# Mutational series of a minibinder against a ChrR-like cupin protein

The target was a bacterial ChrR-like cupin domain-containing protein.

Target sequence: MKTIFQYFKLTAAIFLACSIHVNAQSGSGQLRITQQEIINTKSTGALAPGSSNLSAVQVIVIYGDPSKAGLYTILLKVAANTKIPAHLHPDDRVGTVVSGTWYFGYGDKFDESKLKKLPVGSVYSENPDQNHFAMTKKEPVIVEITGYGPSGVTYVNPSDDPATKNNKR

Starting binder sequence: MSEKEIIKQALLAMLMEKLAEIMKRKAENRKKRKAIERRMARGEATDADRAEYAELKAQNGEDTQDMLEAVYMKRRVQNS

Here is the predicted structure of the unmutated complex.
Amino acid sequence: MKTIFQYFKLTAAIFLACSIHVNAQSGSGQLRITQQEIINTKSTGALAPGSSNLSAVQVIVIYGDPSKAGLYTILLKVAANTKIPAHLHPDDRVGTVVSGTWYFGYGDKFDESKLKKLPVGSVYSENPDQNHFAMTKKEPVIVEITGYGPSGVTYVNPSDDPATKNNKR
Amino acid sequence: MSEKEIIKQALLAMLMEKLAEIMKRKAENRKKRKAIERRMARGEATDADRAEYAELKAQNGEDTQDMLEAVYMKRRVQNS
Repeated sequence: MKTIFQYFKLTAAIFLACSIHVNAQSGSGQLRITQQEIINTKSTGALAPGSSNLSAVQVIVIYGDPSKAGLYTILLKVAANTKIPAHLHPDDRVGTVVSGTWYFGYGDKFDESKLKKLPVGSVYSENPDQNHFAMTKKEPVIVEITGYGPSGVTYVNPSDDPATKNNKR
Repeated sequence: MSEKEIIKQALLAMLMEKLAEIMKRKAENRKKRKAIERRMARGEATDADRAEYAELKAQNGEDTQDMLEAVYMKRRVQNS
């Protein structure tokens, strides 16, 4: 108990000194968003860096810029009844389940037997170039992703990539 | 903003800075590991390269653990 309060006081003093140093940038260091505000926010695009390129997955950038070097945080709003085929990202990413139940697995091919059920509050990793896949069931899911860009997406099977998808070609 | 909310936002800013430091270190570590992997793929890796690669992998494993702990703490503070 005393160690976390001790760290907070020391860190708060350092941050306050840094905040005083950059106080003219009010708003840029403050982030307060309720879950309901997230649910009600319209997506900025399904094809943003760090997304899955799927129309069923909406991306909201809440901190930084996933196309550039540096820390970023995005929210993925994933529609119900969505399967995301095996893919990878070039950066380290950590996911946190904000709402719904996320089904997440590692591997080169989507396989329901390898999915782990991740309810709200679960944390999971996406190592650079580590193939993974995911699914939602009857409930939509919100996942928070924090990474250190630049990010991107590459599908294990290129025909699974929605950005190049033309089912009639 | 209440006193409680001010403290909460300061703690969140601290955890975000810690995450940025850890994840930057992991990105730099990965660049070094990738350079060694390219030498290995060409048959040009030395014994020194292999030793450095093992050390970089171990450090990356420790940094991954620290990253996950920081994200967990950030989440608990957000929900407090």

All structures and binding outcomes described here were computed rather than measured.

## Round 1

The binder received glutamate in place of Ala20, which touched target Leu71, and phenylalanine in place of Arg75, which lay against target Thr96. Predicted affinity increased, and this variant became the baseline.

Glu20 kept the Leu71 contact, while Phe75 reached target Gly121 as well as Thr96. The binder shifted, bringing its Leu68 and Tyr72 against target Tyr124 and Val123. Better packing along these strands may have helped, although neither mutation was tested alone.

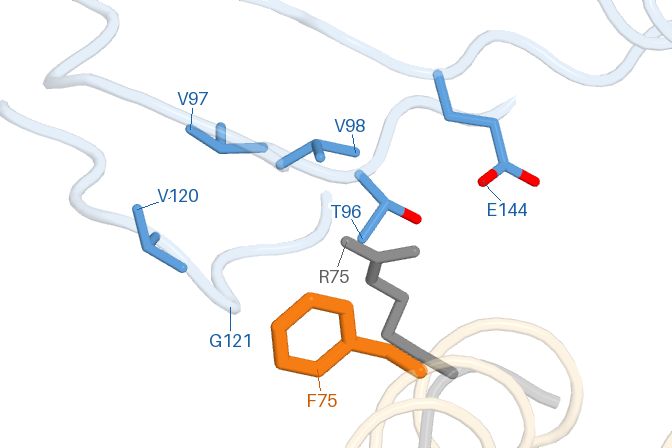
Phenylalanine (orange) in place of Arg75 (gray), with target residues including Thr96, Val120 and Gly121 in blue. Throughout, dashed lines are the polar contacts of just the one model drawn; the text follows the consensus of the predictions, so the two can differ.

## Round 2

Isoleucine was placed at binder Arg30, beside target Pro128, and glutamate at Phe75, which covered target Thr96 and Gly121. The pair was computed to be strongly unfavorable and was dropped.

Ile30 still met Pro128, but Glu75 only grazed Thr96. A carboxylate may suit this largely uncharged patch poorly, though the isoleucine could also have contributed.

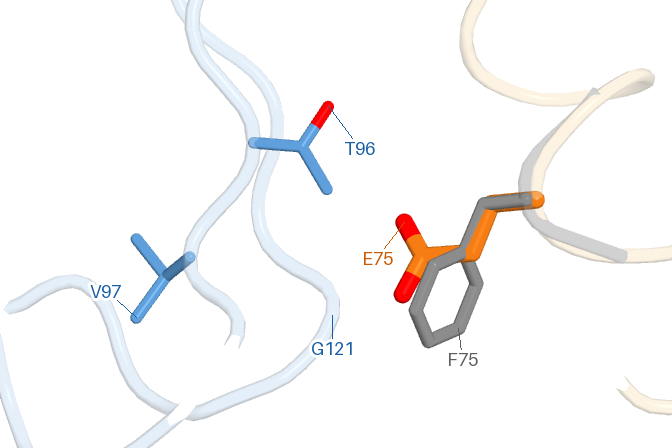
Glutamate in place of Phe75 near target Thr96, Val97 and Gly121, with the old binder superposed on the new pose.

## Round 3

This round put aspartate in place of binder Lys26, a salt-bridge partner of target Asp92, and alanine in place of Phe75, over target Thr96 and Gly121. Predicted affinity was essentially unchanged, and the baseline was retained.

Asp26 sat near the like charge of Asp92, and Ala75 scarcely reached Thr96. In the shifted pose, however, binder Lys57 paired with target Asp129 and binder Asn60 hydrogen-bonded to Asp92, possibly offsetting those losses.

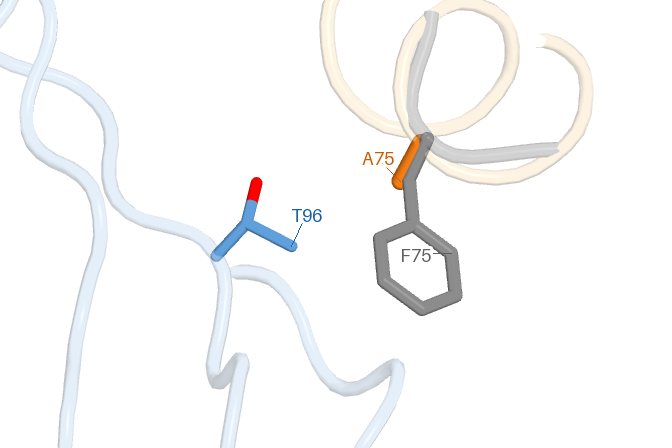
Alanine in place of Phe75 near target Thr96, with the old binder superposed on the new pose.

## Round 4

The binder took lysine in place of Arg30, next to target Pro128, and serine in place of Leu68, which rested on target Tyr124 and Ser125. Predicted affinity decreased, so neither was kept.

Lys30 added a salt bridge to target Asp129 and a hydrogen bond to the target backbone at Pro90, whereas Ser68 only brushed target Val123. Lost nonpolar packing plausibly outweighed the polar gains.

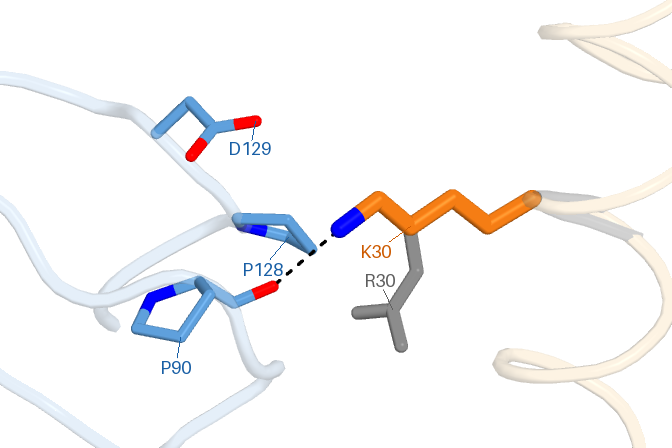
Lysine in place of Arg30 near target Pro90, Pro128 and Asp129, with the old binder superposed on the new pose.

## Round 5

Leucine was introduced in place of binder Met23, which contacted target Asp92, Thr146, Gly147 and Tyr148, and alanine in place of binder Val71, on target Val94. A large increase in predicted affinity made this the new baseline.

Leu23 retained all but the Tyr148 contact, and Ala71 still touched Val94. As the binder resettled, its Glu20 reached Tyr148 and its Met67 met target Arg93 and Ser125. One or both shorter side chains may have let the helices sit more snugly.

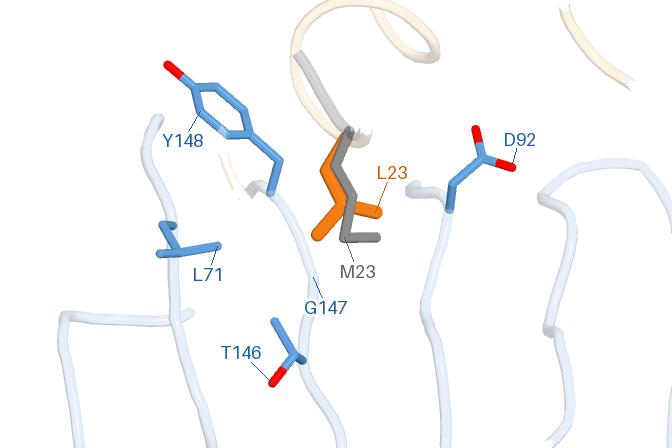
Leucine in place of Met23 near target Asp92, Thr146 and Gly147, with the old binder superposed on the new pose.

## Round 6

Asparagine was tested in place of binder Tyr72, which leaned on target Val123. The mutation was computed to be neutral and was not adopted. Asn72 preserved the contact, suggesting that it did not require an aromatic ring.

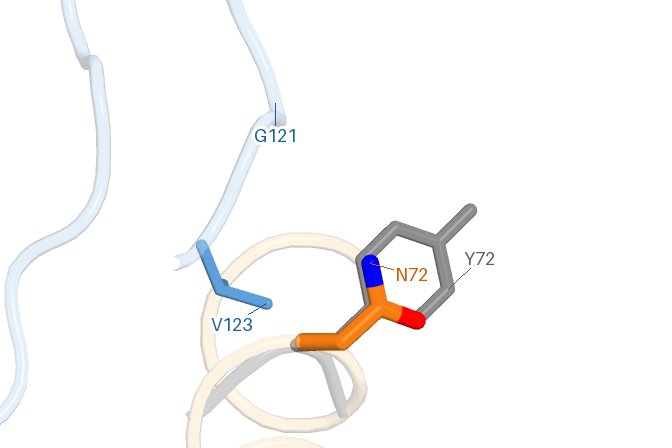
Asparagine in place of Tyr72 near target Gly121 and Val123.

## Round 7

The binder was given aspartate in place of Glu17, which had no persistent target contact. Predicted affinity held level, and the baseline stood. Asp17 also lacked a partner, so shortening the acidic side chain probably cost nothing.

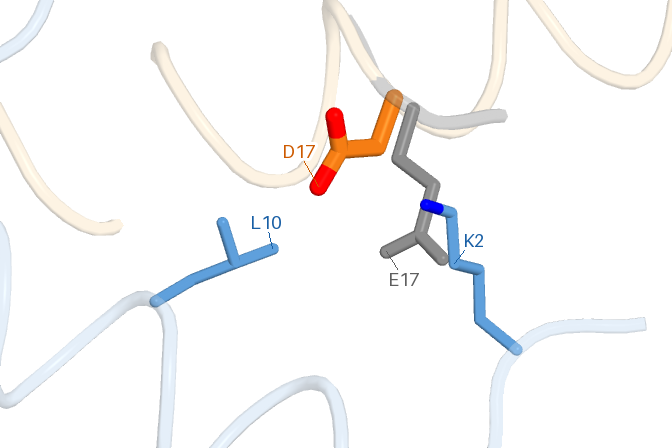
Aspartate in place of Glu17, with target Lys2 and Leu10.

## Round 8

Phenylalanine went in place of binder Leu11, a residue without lasting target contact. No appreciable change in predicted affinity followed, and leucine was retained. The larger ring likewise found no stable surface to cover.

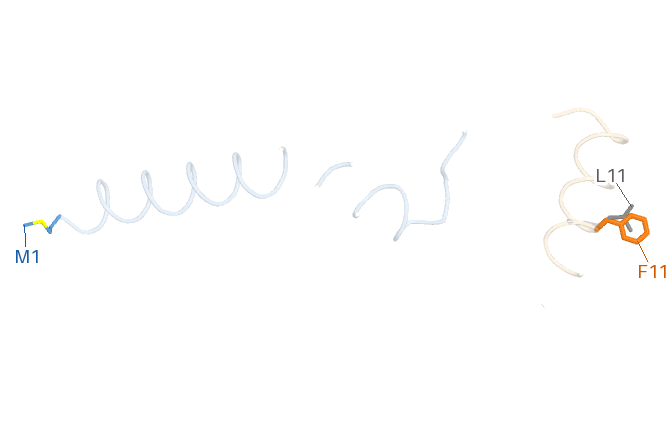
Phenylalanine in place of Leu11, with target Met1.

## Round 9

The mutations were alanine in place of binder Leu19, which grazed target Val94 and Thr146, and leucine in place of Glu20, which lay against target Leu71 and Tyr148. Predicted affinity decreased sharply, and both were discarded.

The complex could not be modelled reliably, leaving the new contacts unknown. Loss of nonpolar bulk at position 19, of the carboxylate at position 20, or of both may have been responsible.

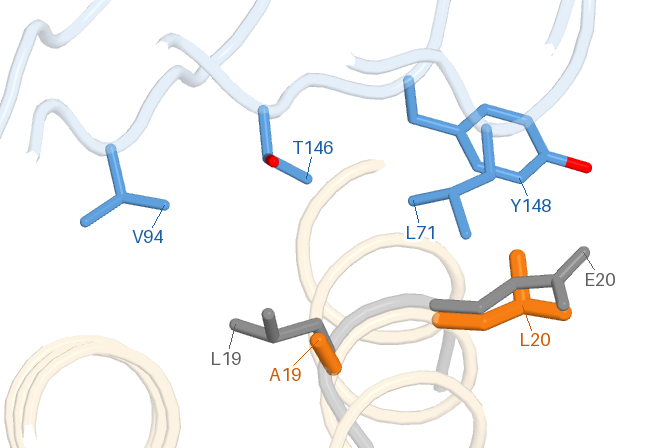
Alanine in place of Leu19 and leucine in place of Glu20, superposed on the earlier pose near target Leu71, Val94, Thr146 and Tyr148.

## Round 10

The binder carried arginine in place of Leu23, which met target Asp92, Thr146 and Gly147, and valine in place of Met67, which met target Arg93, Val94 and Ser125. This combination was computed to be highly unfavorable and was rejected.

No dependable binding arrangement emerged. Arginine may have been too long and polar for the leucine site, and branched valine may have lacked methionine's reach.

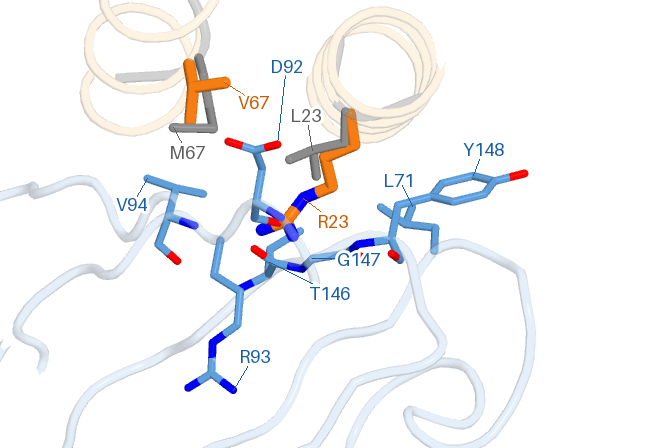
Arginine in place of Leu23 and valine in place of Met67, superposed on the earlier pose near target Asp92, Arg93, Val94 and Thr146.

## Round 11

Tryptophan was put in place of both binder Ala10, which had no stable contact, and Met67, against target Arg93, Val94 and Ser125. A steep decrease in predicted affinity left the baseline as it was.

The binder's placement was again uncertain. Crowding of the target strands by a rigid indole at position 67 is a plausible cause, but an effect of Trp10 cannot be excluded.

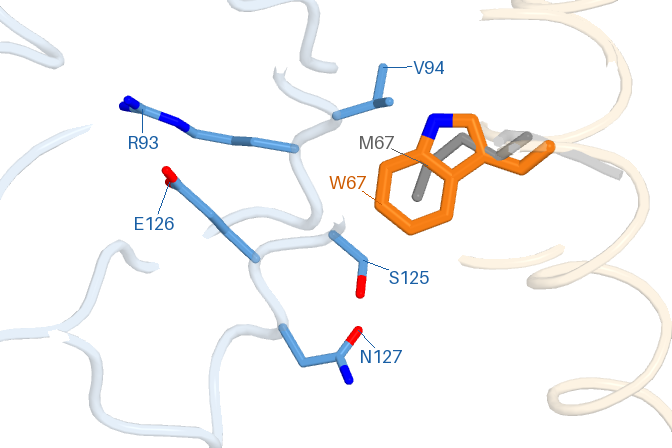
Tryptophan in place of Met67, superposed on the earlier pose near target Arg93, Val94 and Ser125.

## Round 12

This variant had isoleucine in place of binder Met1 and tryptophan in place of Ile7, neither of which consistently touched the target. Predicted affinity stayed about the same, and the pair was not carried forward. Although the pose shifted, both new residues remained outside the interface.

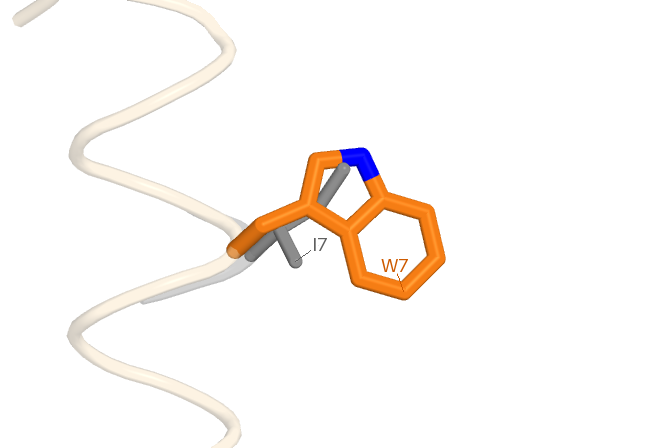
Tryptophan in place of Ile7, with the old binder superposed on the new pose and no target residue close enough to draw.

## Round 13

Phenylalanine was tried in place of binder Arg30, which touched target Pro128 and formed a salt bridge with target Asp129. The mutation was computed to be favorable and entered the baseline.

Phe30 lay against both loop residues, while the salt bridges from binder Arg30 and Lys34 to Asp129 disappeared. Aromatic rings pack well against proline, which may have mattered more here than charge pairing.

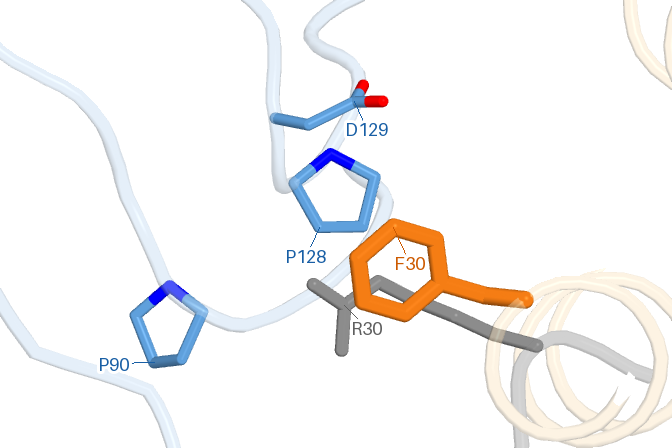
Phenylalanine in place of Arg30 near target Pro90, Pro128 and Asp129.

## Round 14

The binder received tyrosine in place of Leu23, on target Asp92, Thr146 and Gly147, and histidine in place of Phe30, on target Pro128 and Asp129. Predicted affinity decreased greatly, and neither was retained.

Tyr23 added contacts with target Leu71 and Tyr148 and hydrogen bonds to the target backbone at Val94 and Thr146. His30 hydrogen-bonded to Asp129. These gains do not explain the result, though crowding or the cost of burying polar groups might.

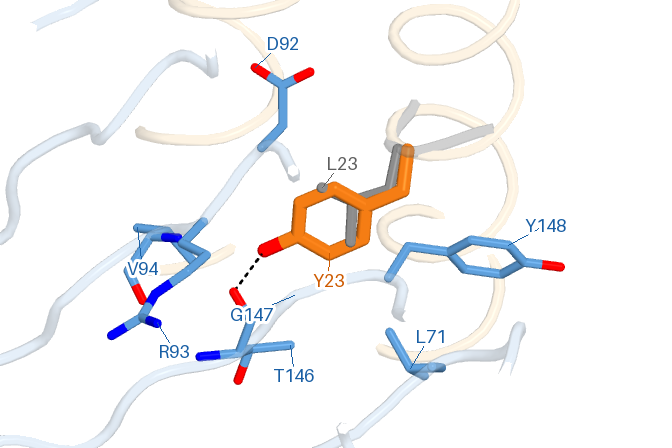
Tyrosine in place of Leu23 near target Asp92, Val94, Thr146 and Tyr148, with the old binder superposed on the new pose.

## Round 15

Glutamate in place of binder Lys18 was combined with alanine in place of Arg42; neither original residue had a steady target partner. The computed effect was neutral, and the baseline was kept. The replacements also stayed unengaged, suggesting that these charges mattered little.

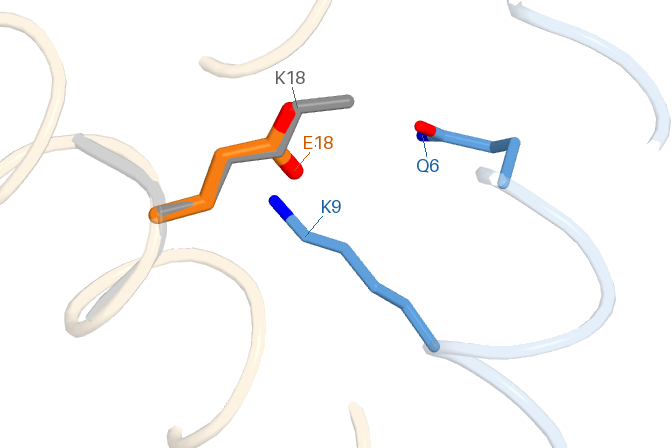
Glutamate in place of Lys18, with target Gln6 and Lys9 and the old binder superposed on the new pose.

## Round 16

Lysine was introduced in place of binder Leu19, which lightly touched target Val94. Predicted affinity decreased, so leucine stayed.

Lys19 only skimmed target Thr146. In the altered pose, binder Met16 gained target Tyr63, but binder Met67 lost target Ser125. A charge at the margin of the packed region may have disturbed the seating of the helices.

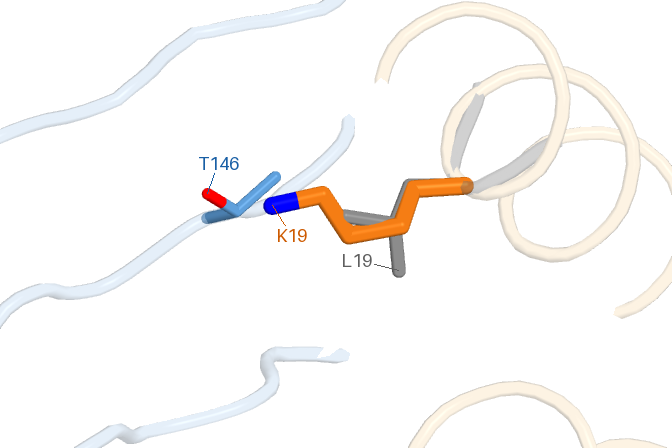
Lysine in place of Leu19 near target Thr146, with the old binder superposed on the new pose.

## Final design and target preferences

The best design came from round 13 and carried Glu20, Leu23, Phe30, Ala71 and Phe75. Its predicted affinity was far above that of the start, and its interface was modelled with confidence.

Final binder sequence: MSEKEIIKQALLAMLMEKLEEILKRKAENFKKRKAIERRMARGEATDADRAEYAELKAQNGEDTQDMLEAAYMKFRVQNS

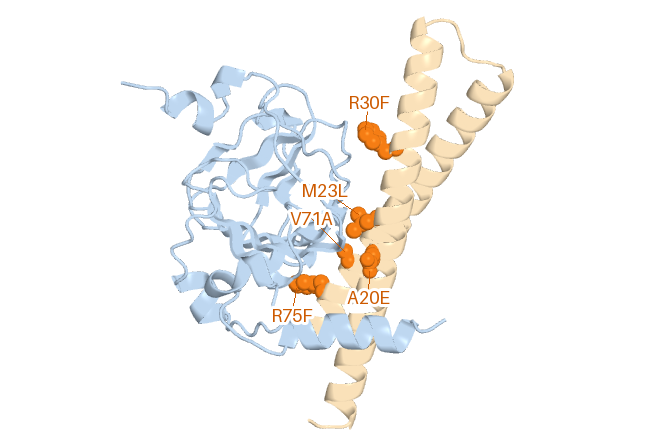
The final complex, with the target in pale blue, the binder in pale orange and side chains differing from the start as orange spheres.

The predictions favor two helices packed against the target's strands and adjoining loops. On the first, they favor compact, nonpolar Leu23 against target Asp92, Thr146 and Gly147, and aromatic Phe30 on target Pro128, the only gain traced to a single mutation. Binder Glu20 lies against target Leu71 and Tyr148, and nonpolar Leu19 is preferred despite its light contact.

On the second helix, the favored set is flexible Met67 and small Ala71 over target Val94, Leu68 along target Val123 to Ser125, and Phe75 on target Thr96, Val120 and Gly121. Binder Lys26 and Lys74 form salt bridges with target Asp92 and Glu144, although Lys26 and Phe75 could be replaced together without evident predicted cost.

The predictions argue against lysine at binder position 19. With less certainty, because the mutations were paired, they also disfavor arginine or tyrosine at 23, valine or tryptophan at 67, serine at 68, glutamate at 75, and alanine at 19 with leucine at 20. Mutations confined to positions away from the interface made little difference.